# Nanobody mutants against a Rhodobacterales protein-tyrosine phosphatase family protein

Target sequence: MQAWGPAIVLSMTTMSELEQFGAGQFGEDLLDAGIAWLHLPVPDFGVPRQLDWSKVRDSVFEHLSAGRRVLVHCKGGCGRSGMIVLRLMIAAGEDPDAALMRLRRARLCAVETLAQLEWARRG

Starting nanobody (each chain numbered sequentially): QVQLQQSGGGLVQAGGSLRLSCAASGRTSGLINMGWFRQAPGKEREFVGGILFVNDRTTYADSVRGRFTISRDDAKATVYLQMNSLKPEDTAVYYCATLRLGVPGLELSSQNIWGQGTQVTVSS

All structures and binding outcomes here were predicted by computation, and none has been measured.

## 1. R57Q + L108W

The R57Q + L108W mutant was predicted to bind far less strongly than the starting design, which remained the current lead. Binder R57 had formed a salt bridge with target E62, while binder L108 lay against target L64, V70 and V72. Glutamine lacks the charge and tryptophan may have been too bulky, but the mutant could not be placed reliably enough to tell.

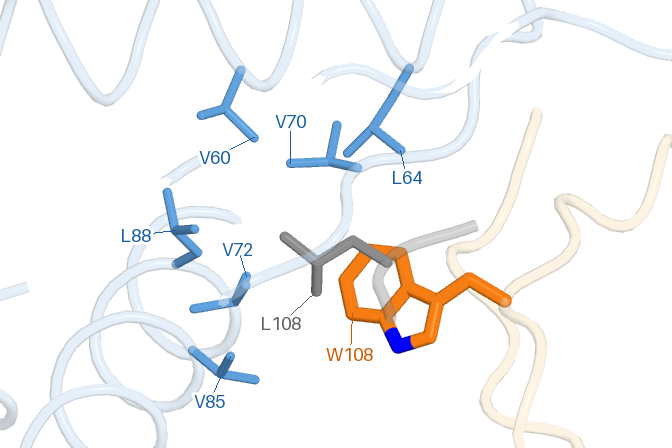
L108W near target L64, V70 and V72, laid onto the earlier design's pose, with the old side chain gray, the new one orange and target residues blue. These views use one predicted model apiece and draw its polar contacts as dashes; the discussion ignores those that don't recur across predictions.

## 2. L52T + L99Y + L101V + L106I

After L52T + L99Y + L101V + L106I, the binder showed a large loss in predicted affinity. The replaced leucines had met target F61 (position 52), S65 (99), M89 (101), and G77, V85 and R107 (106). Reshaping so much nonpolar surface may have spoiled the fit, though the binding geometry was too uncertain to say where.

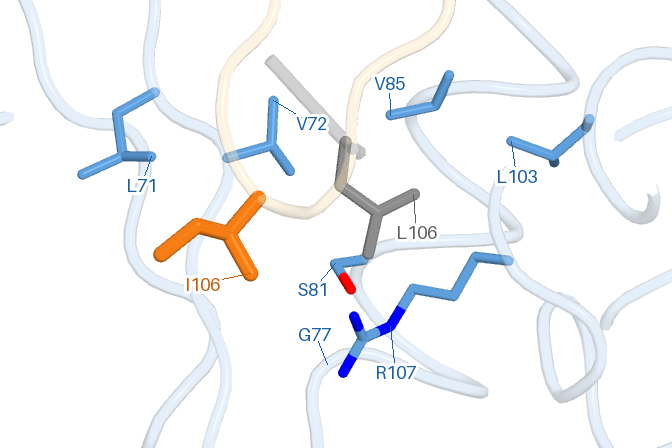
L106I near target V72, G77, V85 and R107.

## 3. L99R

According to the model, L99R likely enhanced binding. Leucine had simply rested against target S65. Arginine kept that contact, reached target G67 and hydrogen-bonded to the S65 backbone, while binder N33 traded its own hydrogen bond to S65 for plain contact. A long hydrogen-bond donor probably suited this helix end, where backbone carbonyls tend to be exposed. The mutant became the current lead.

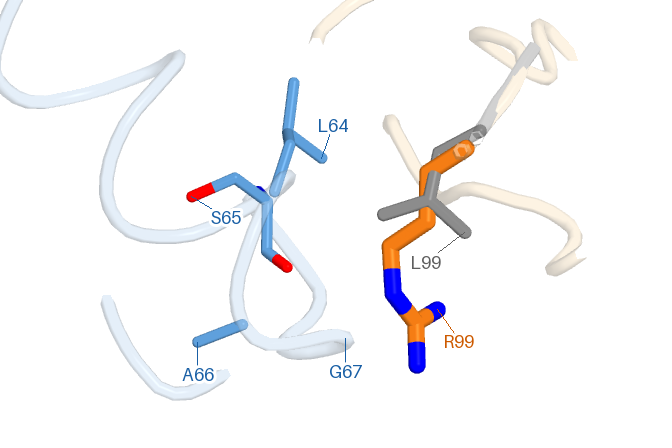
L99R beside target S65 and G67.

## 4. L52I + N112E

Swapping in L52I + N112E made the nanobody a stronger predicted binder, and both changes were carried forward. In CDR2, leucine had touched target F61, whereas isoleucine lay along E62 and S65 of the same helix. Position 112 made no lasting contact before or after. The branched isoleucine may have fitted the helix better, but neither change was tested alone.

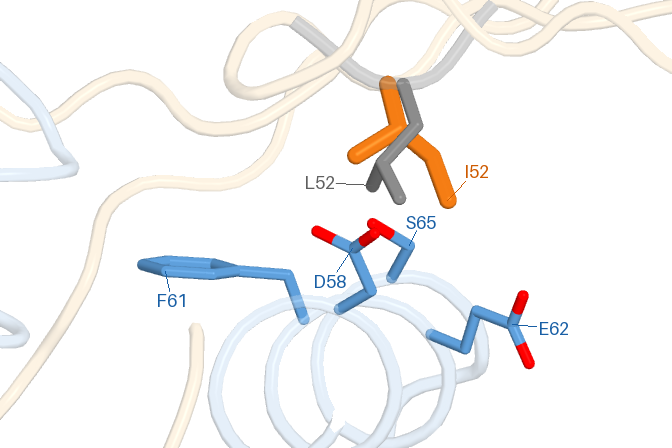
L52I beside target F61, E62 and S65.

## 5. S29H + I52S + N55Y + S109W

The predicted effect of S29H + I52S + N55Y + S109W was detrimental. Binder S52 lost isoleucine's hold on target E62 and S65, and binder Y55 touched target D58 and F61 without asparagine's hydrogen bond to D58. Those losses plausibly outweighed binder H29 settling against target E94. Binder W109 met target R69, as serine had.

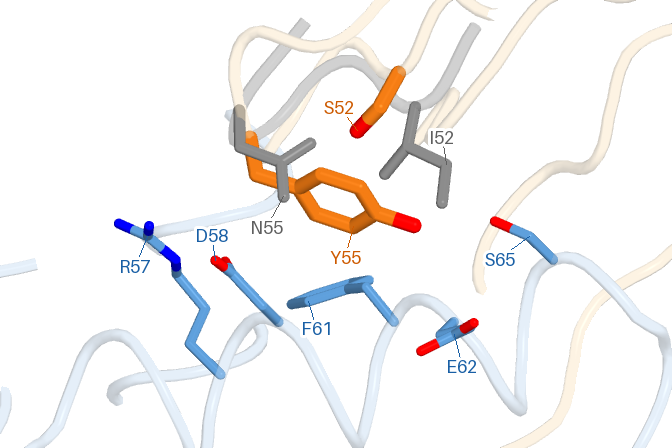
N55Y and I52S near target D58, F61, E62 and S65.

## 6. G30E + R99Y

Predicted affinity for G30E + R99Y fell sharply. In CDR1, glutamate displaced glycine's backbone hydrogen bond with target A92; it formed a salt bridge with target R102 but also approached the like charge of E94. Binder Y99 spread over target S65, A66 and G67 without arginine's backbone bond. The new contacts apparently could not offset the lost bonds and possible repulsion.

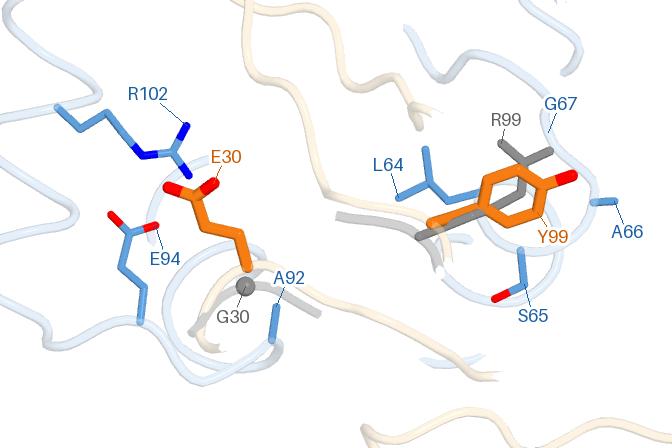
R99Y and G30E near target S65, G67, A92, E94 and R102.

## 7. N33S + P104I + L106F + E107L

The N33S + P104I + L106F + E107L mutant was predicted to bind more strongly and became the current lead. Binder F106 kept leucine's backbone bond with target V72 and its contacts with V85 and R107, while extending to C78, S81, G82, L103 and A110. Binder S33 restored a hydrogen bond to target S65. Binder L107 gave up glutamate's salt bridge but lay against target R69 and L71, and position 104 stayed off the interface. Fuller occupation of the pocket by phenylalanine was an appealing explanation, although no change was isolated.

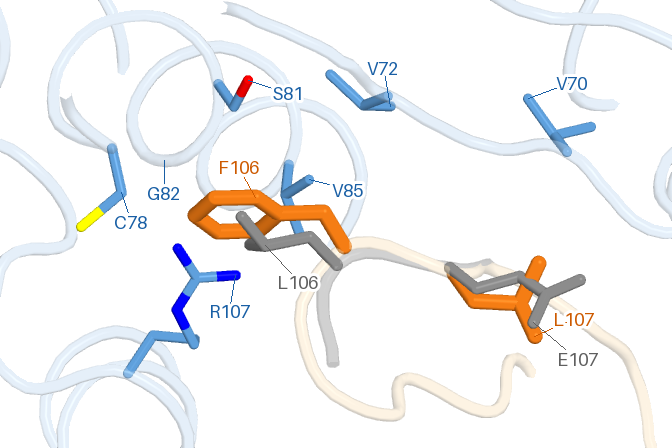
L106F and E107L near target V72, C78, S81, V85 and R107.

## 8. F106H + L108Q

With F106H + L108Q, the binder lost modelled affinity relative to the current lead. Binder H106 only grazed target V70 and L71, and binder Q108 only brushed target L64, R68 and R69. The backbone bonds to target V72 and V70 both disappeared. Making both hydrophobic anchors polar probably loosened this stretch of CDR3 from the target strand.

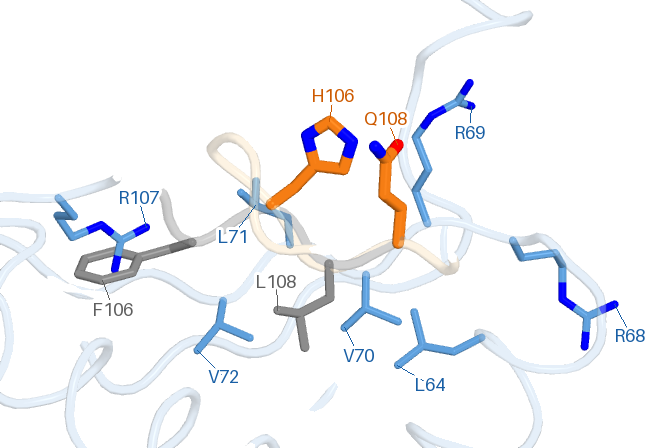
F106H and L108Q near target L64, R69, V70, L71 and V72.

## 9. G30K + R99N

The model suggested that G30K + R99N diminished binding. Binder K30 touched target G93 but lacked glycine's backbone bond with A92. Binder N99 scarcely reached target L64 and S65 and lost arginine's hydrogen bond. Asparagine can donate such a bond, but was probably too short here.

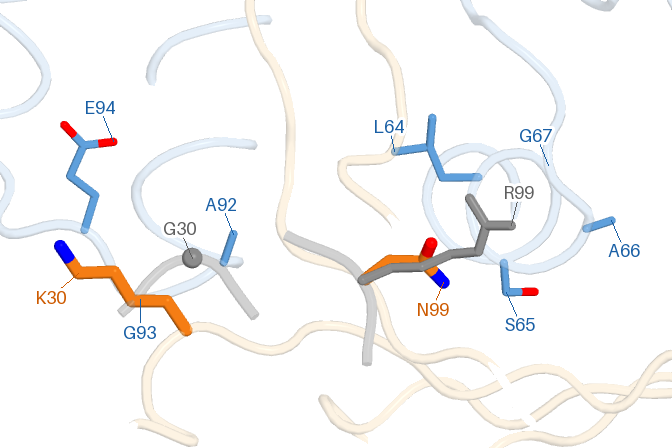
G30K and R99N near target L64, S65, A92 and G93.

## 10. V54L + L108Q

Introducing V54L + L108Q left a much weaker predicted binder. Yet binder L54 still met target R57 and F61, and binder Q108 kept leucine's contacts with target L64, V70 and V85, along with the backbone bond. With only small shifts elsewhere, the contacts did not explain the drop. Burying a polar amide among nonpolar side chains was one possible cost.

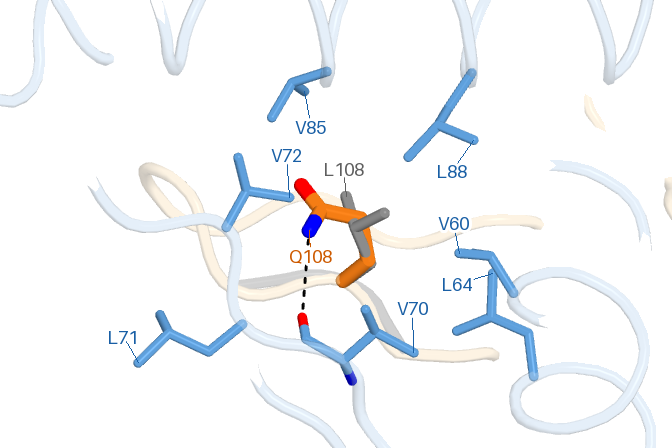
L108Q among target L64, V70 and V85.

## 11. R99H + G105A + F106W + S109R

R99H + G105A + F106W + S109R had an unfavorable effect on computed binding. Binder W106 retained most of phenylalanine's contacts and added a hydrogen bond to the target G77 backbone, while binder A105 lost glycine's faint contacts. Binder H99 no longer bonded to the target S65 backbone, and binder R109 put positive charge against target R69. Either could have masked any benefit from the larger ring.

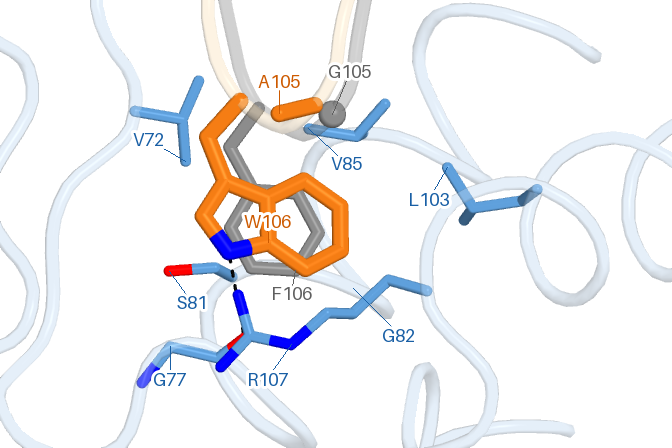
F106W and G105A near target V72, G77, V85, L103 and R107.

## 12. I32L + R99V + V103I + F106H

Expected affinity for I32L + R99V + V103I + F106H dropped steeply. Binder H106 kept the backbone bond with target V72 and hydrogen-bonded to target R107, but left most of the pocket that phenylalanine had filled. Binder V99 could not bond to the target S65 backbone. These losses likely outweighed the added reach of binder L32 to target A92 and of binder I103 to target V85.

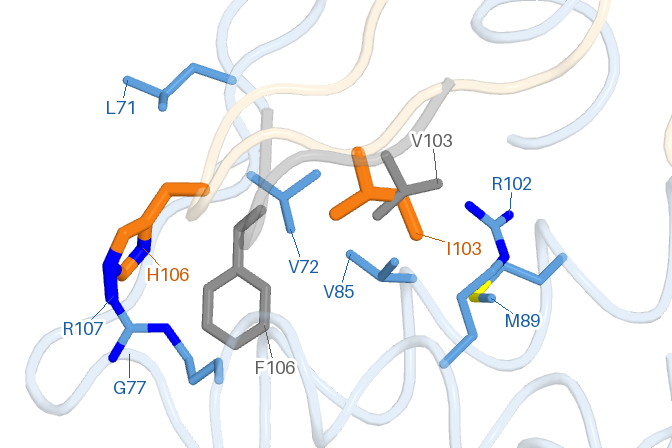
F106H and V103I near target V72, G77, V85, M89 and R107.

## 13. G30T + R57S

The G30T + R57S mutant was predicted to bind about as strongly as the current lead, which stayed in place. Binder T30 exchanged glycine's backbone bond with target A92 for contact with E94, and binder S57 lost arginine's salt bridge with target E62. Neither interaction therefore seemed essential, which cautioned against blaming earlier declines on their loss alone.

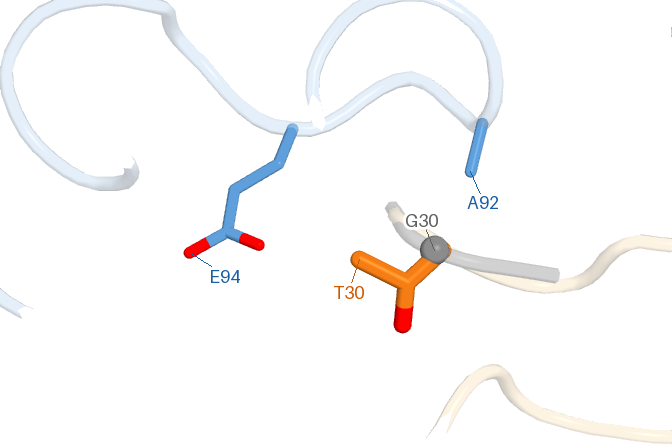
G30T beside target A92 and E94.

## 14. I32L + R57D + R99I + S109N

Following I32L + R57D + R99I + S109N, predicted affinity was below that of the current lead. Binder I99 touched target S65 without arginine's hydrogen bond, and binder D57 lost the salt bridge with target E62. Binder L32 again reached target A92, and binder N109 stayed against target R69. Since serine had been tolerated at 57, the missing bond at 99 or an acid near target E62 seemed likelier causes than the lost bridge.

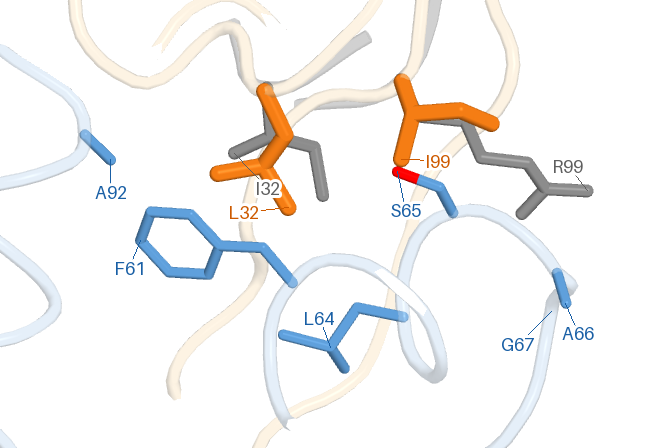
I32L and R99I near target F61, L64, S65 and A92.

## 15. G30M + V54D + G105M + L108M

By the model's estimate, G30M + V54D + G105M + L108M weakened binding. Binder D54 gained a salt bridge with target R57 but sat close to the like-charged D58. Binder M108 kept its backbone bond, yet traded side-chain contact with target V70 and V85 for L88. Binder M30 met target M89 and E94 in place of bonding to A92, and binder M105 reached target A106. Repulsion and a poorer fit at 108 may both have contributed.

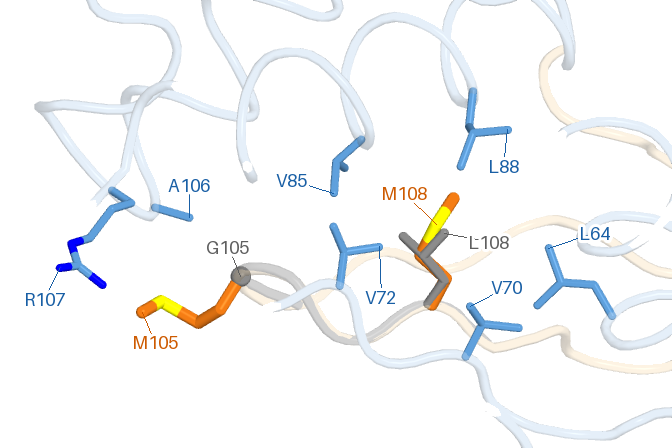
L108M and G105M near target L64, V70, V85, L88 and A106.

## 16. I32M + L108I

Substituting I32M + L108I gave a weaker binder in the prediction. Binder M32 touched target F61 and L64 just as isoleucine had. Binder I108 kept the backbone bond and its contact with target L64, but its side chain shifted from V70 and V85 to V72. This hinted that shape mattered at 108 as well as hydrophobicity, though methionine's flexibility at 32 could also have been costly.

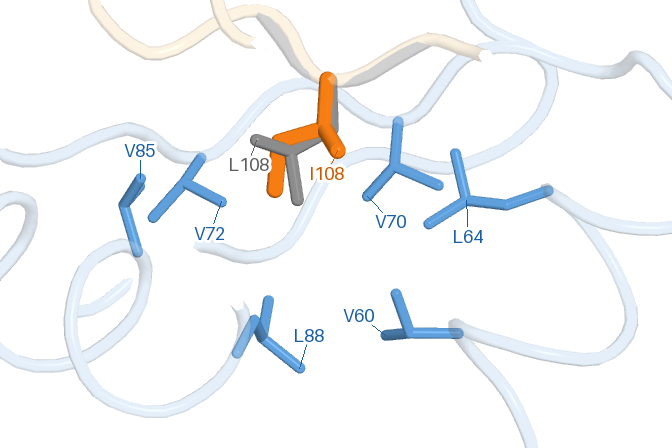
L108I among target L64, V70, V72 and V85.

## 17. I52V + N55Y + L101I + F106M

The modelled effect of I52V + N55Y + L101I + F106M was strongly detrimental. Binder M106 held the backbone bond but touched only target G77, S81 and R107. The shorter binder V52 skimmed the helix at target F61 and S65, and hydrogen bonds from binder positions 55 and 33 were lost. Binder I101 gained target F61, L64 and L88 and a backbone hydrogen bond to R102, apparently too little compensation.

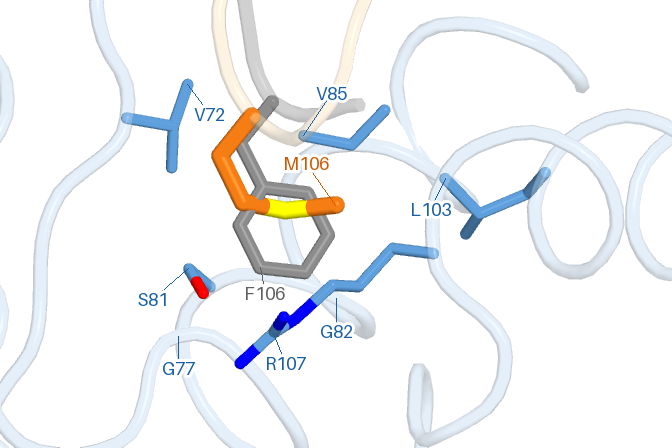
F106M near target V72, G77, S81 and R107.

## 18. S33E + R99N + F106S + S110F

Predicted affinity for S33E + R99N + F106S + S110F went far down, and no dependable binding geometry emerged. Binder S33 and R99 had hydrogen-bonded to target S65, and binder S110 to the target L64 backbone. Replacing all of them while shrinking the pocket-filling F106 probably removed too much support at once.

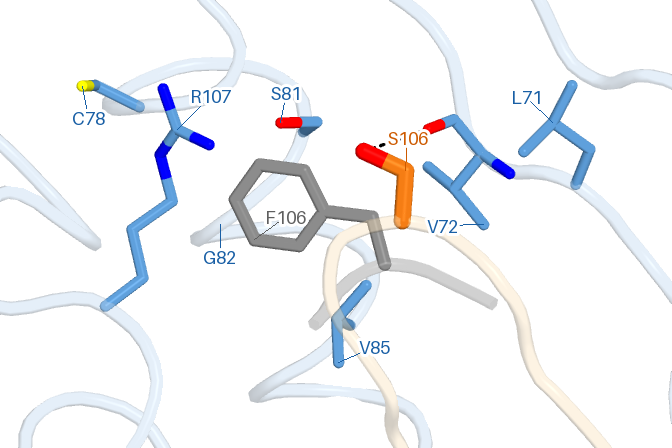
F106S near target V72, C78, S81, V85 and R107.

## The final design and what the predictions favor

The best design was mutant 7, carrying N33S + L52I + L99R + P104I + L106F + E107L + N112E. It was predicted to bind far better than the starting nanobody, with a confidently modelled interface.

Final sequence: QVQLQQSGGGLVQAGGSLRLSCAASGRTSGLISMGWFRQAPGKEREFVGGIIFVNDRTTYADSVRGRFTISRDDAKATVYLQMNSLKPEDTAVYYCATRRLGVIGFLLSSQEIWGQGTQVTVSS

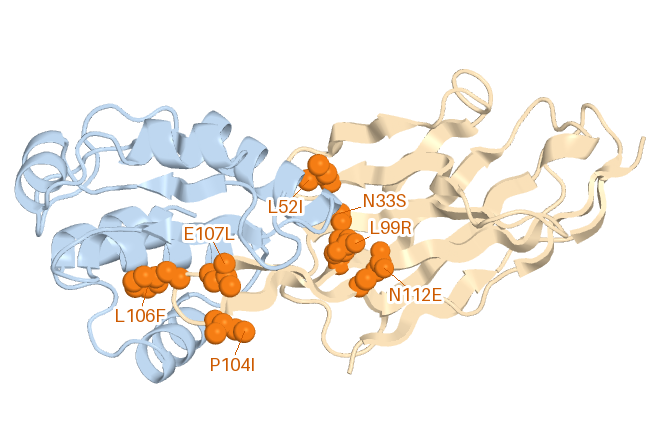
The whole final complex, with the target pale blue, the binder pale orange and side chains that differ from the start as orange spheres.

The predictions favored a CDR3 paired through its backbone with target V70 and V72 and anchored by hydrophobic side chains: phenylalanine at binder position 106, in the pocket around target V85 and L103, and leucine at 108, against target L64, V70 and V85. Between them, leucine served without a salt bridge to target R69.

Along the target helix from R57 to S65, they favored nonpolar binder residues at 32, 52 and 54 around target F61, with hydrogen bonds from binder S33, N55, R99 and S110. Arginine at 99 had the clearest support, as the only change tested alone. Binder G30 and R57 appeared more negotiable.

Since the other changes came in groups, the warnings are tentative. The predictions argued against polar or smaller residues at 106, replacing leucine at 108, shortening 52, losing the long donor at 99, and placing acids beside target D58 or E94.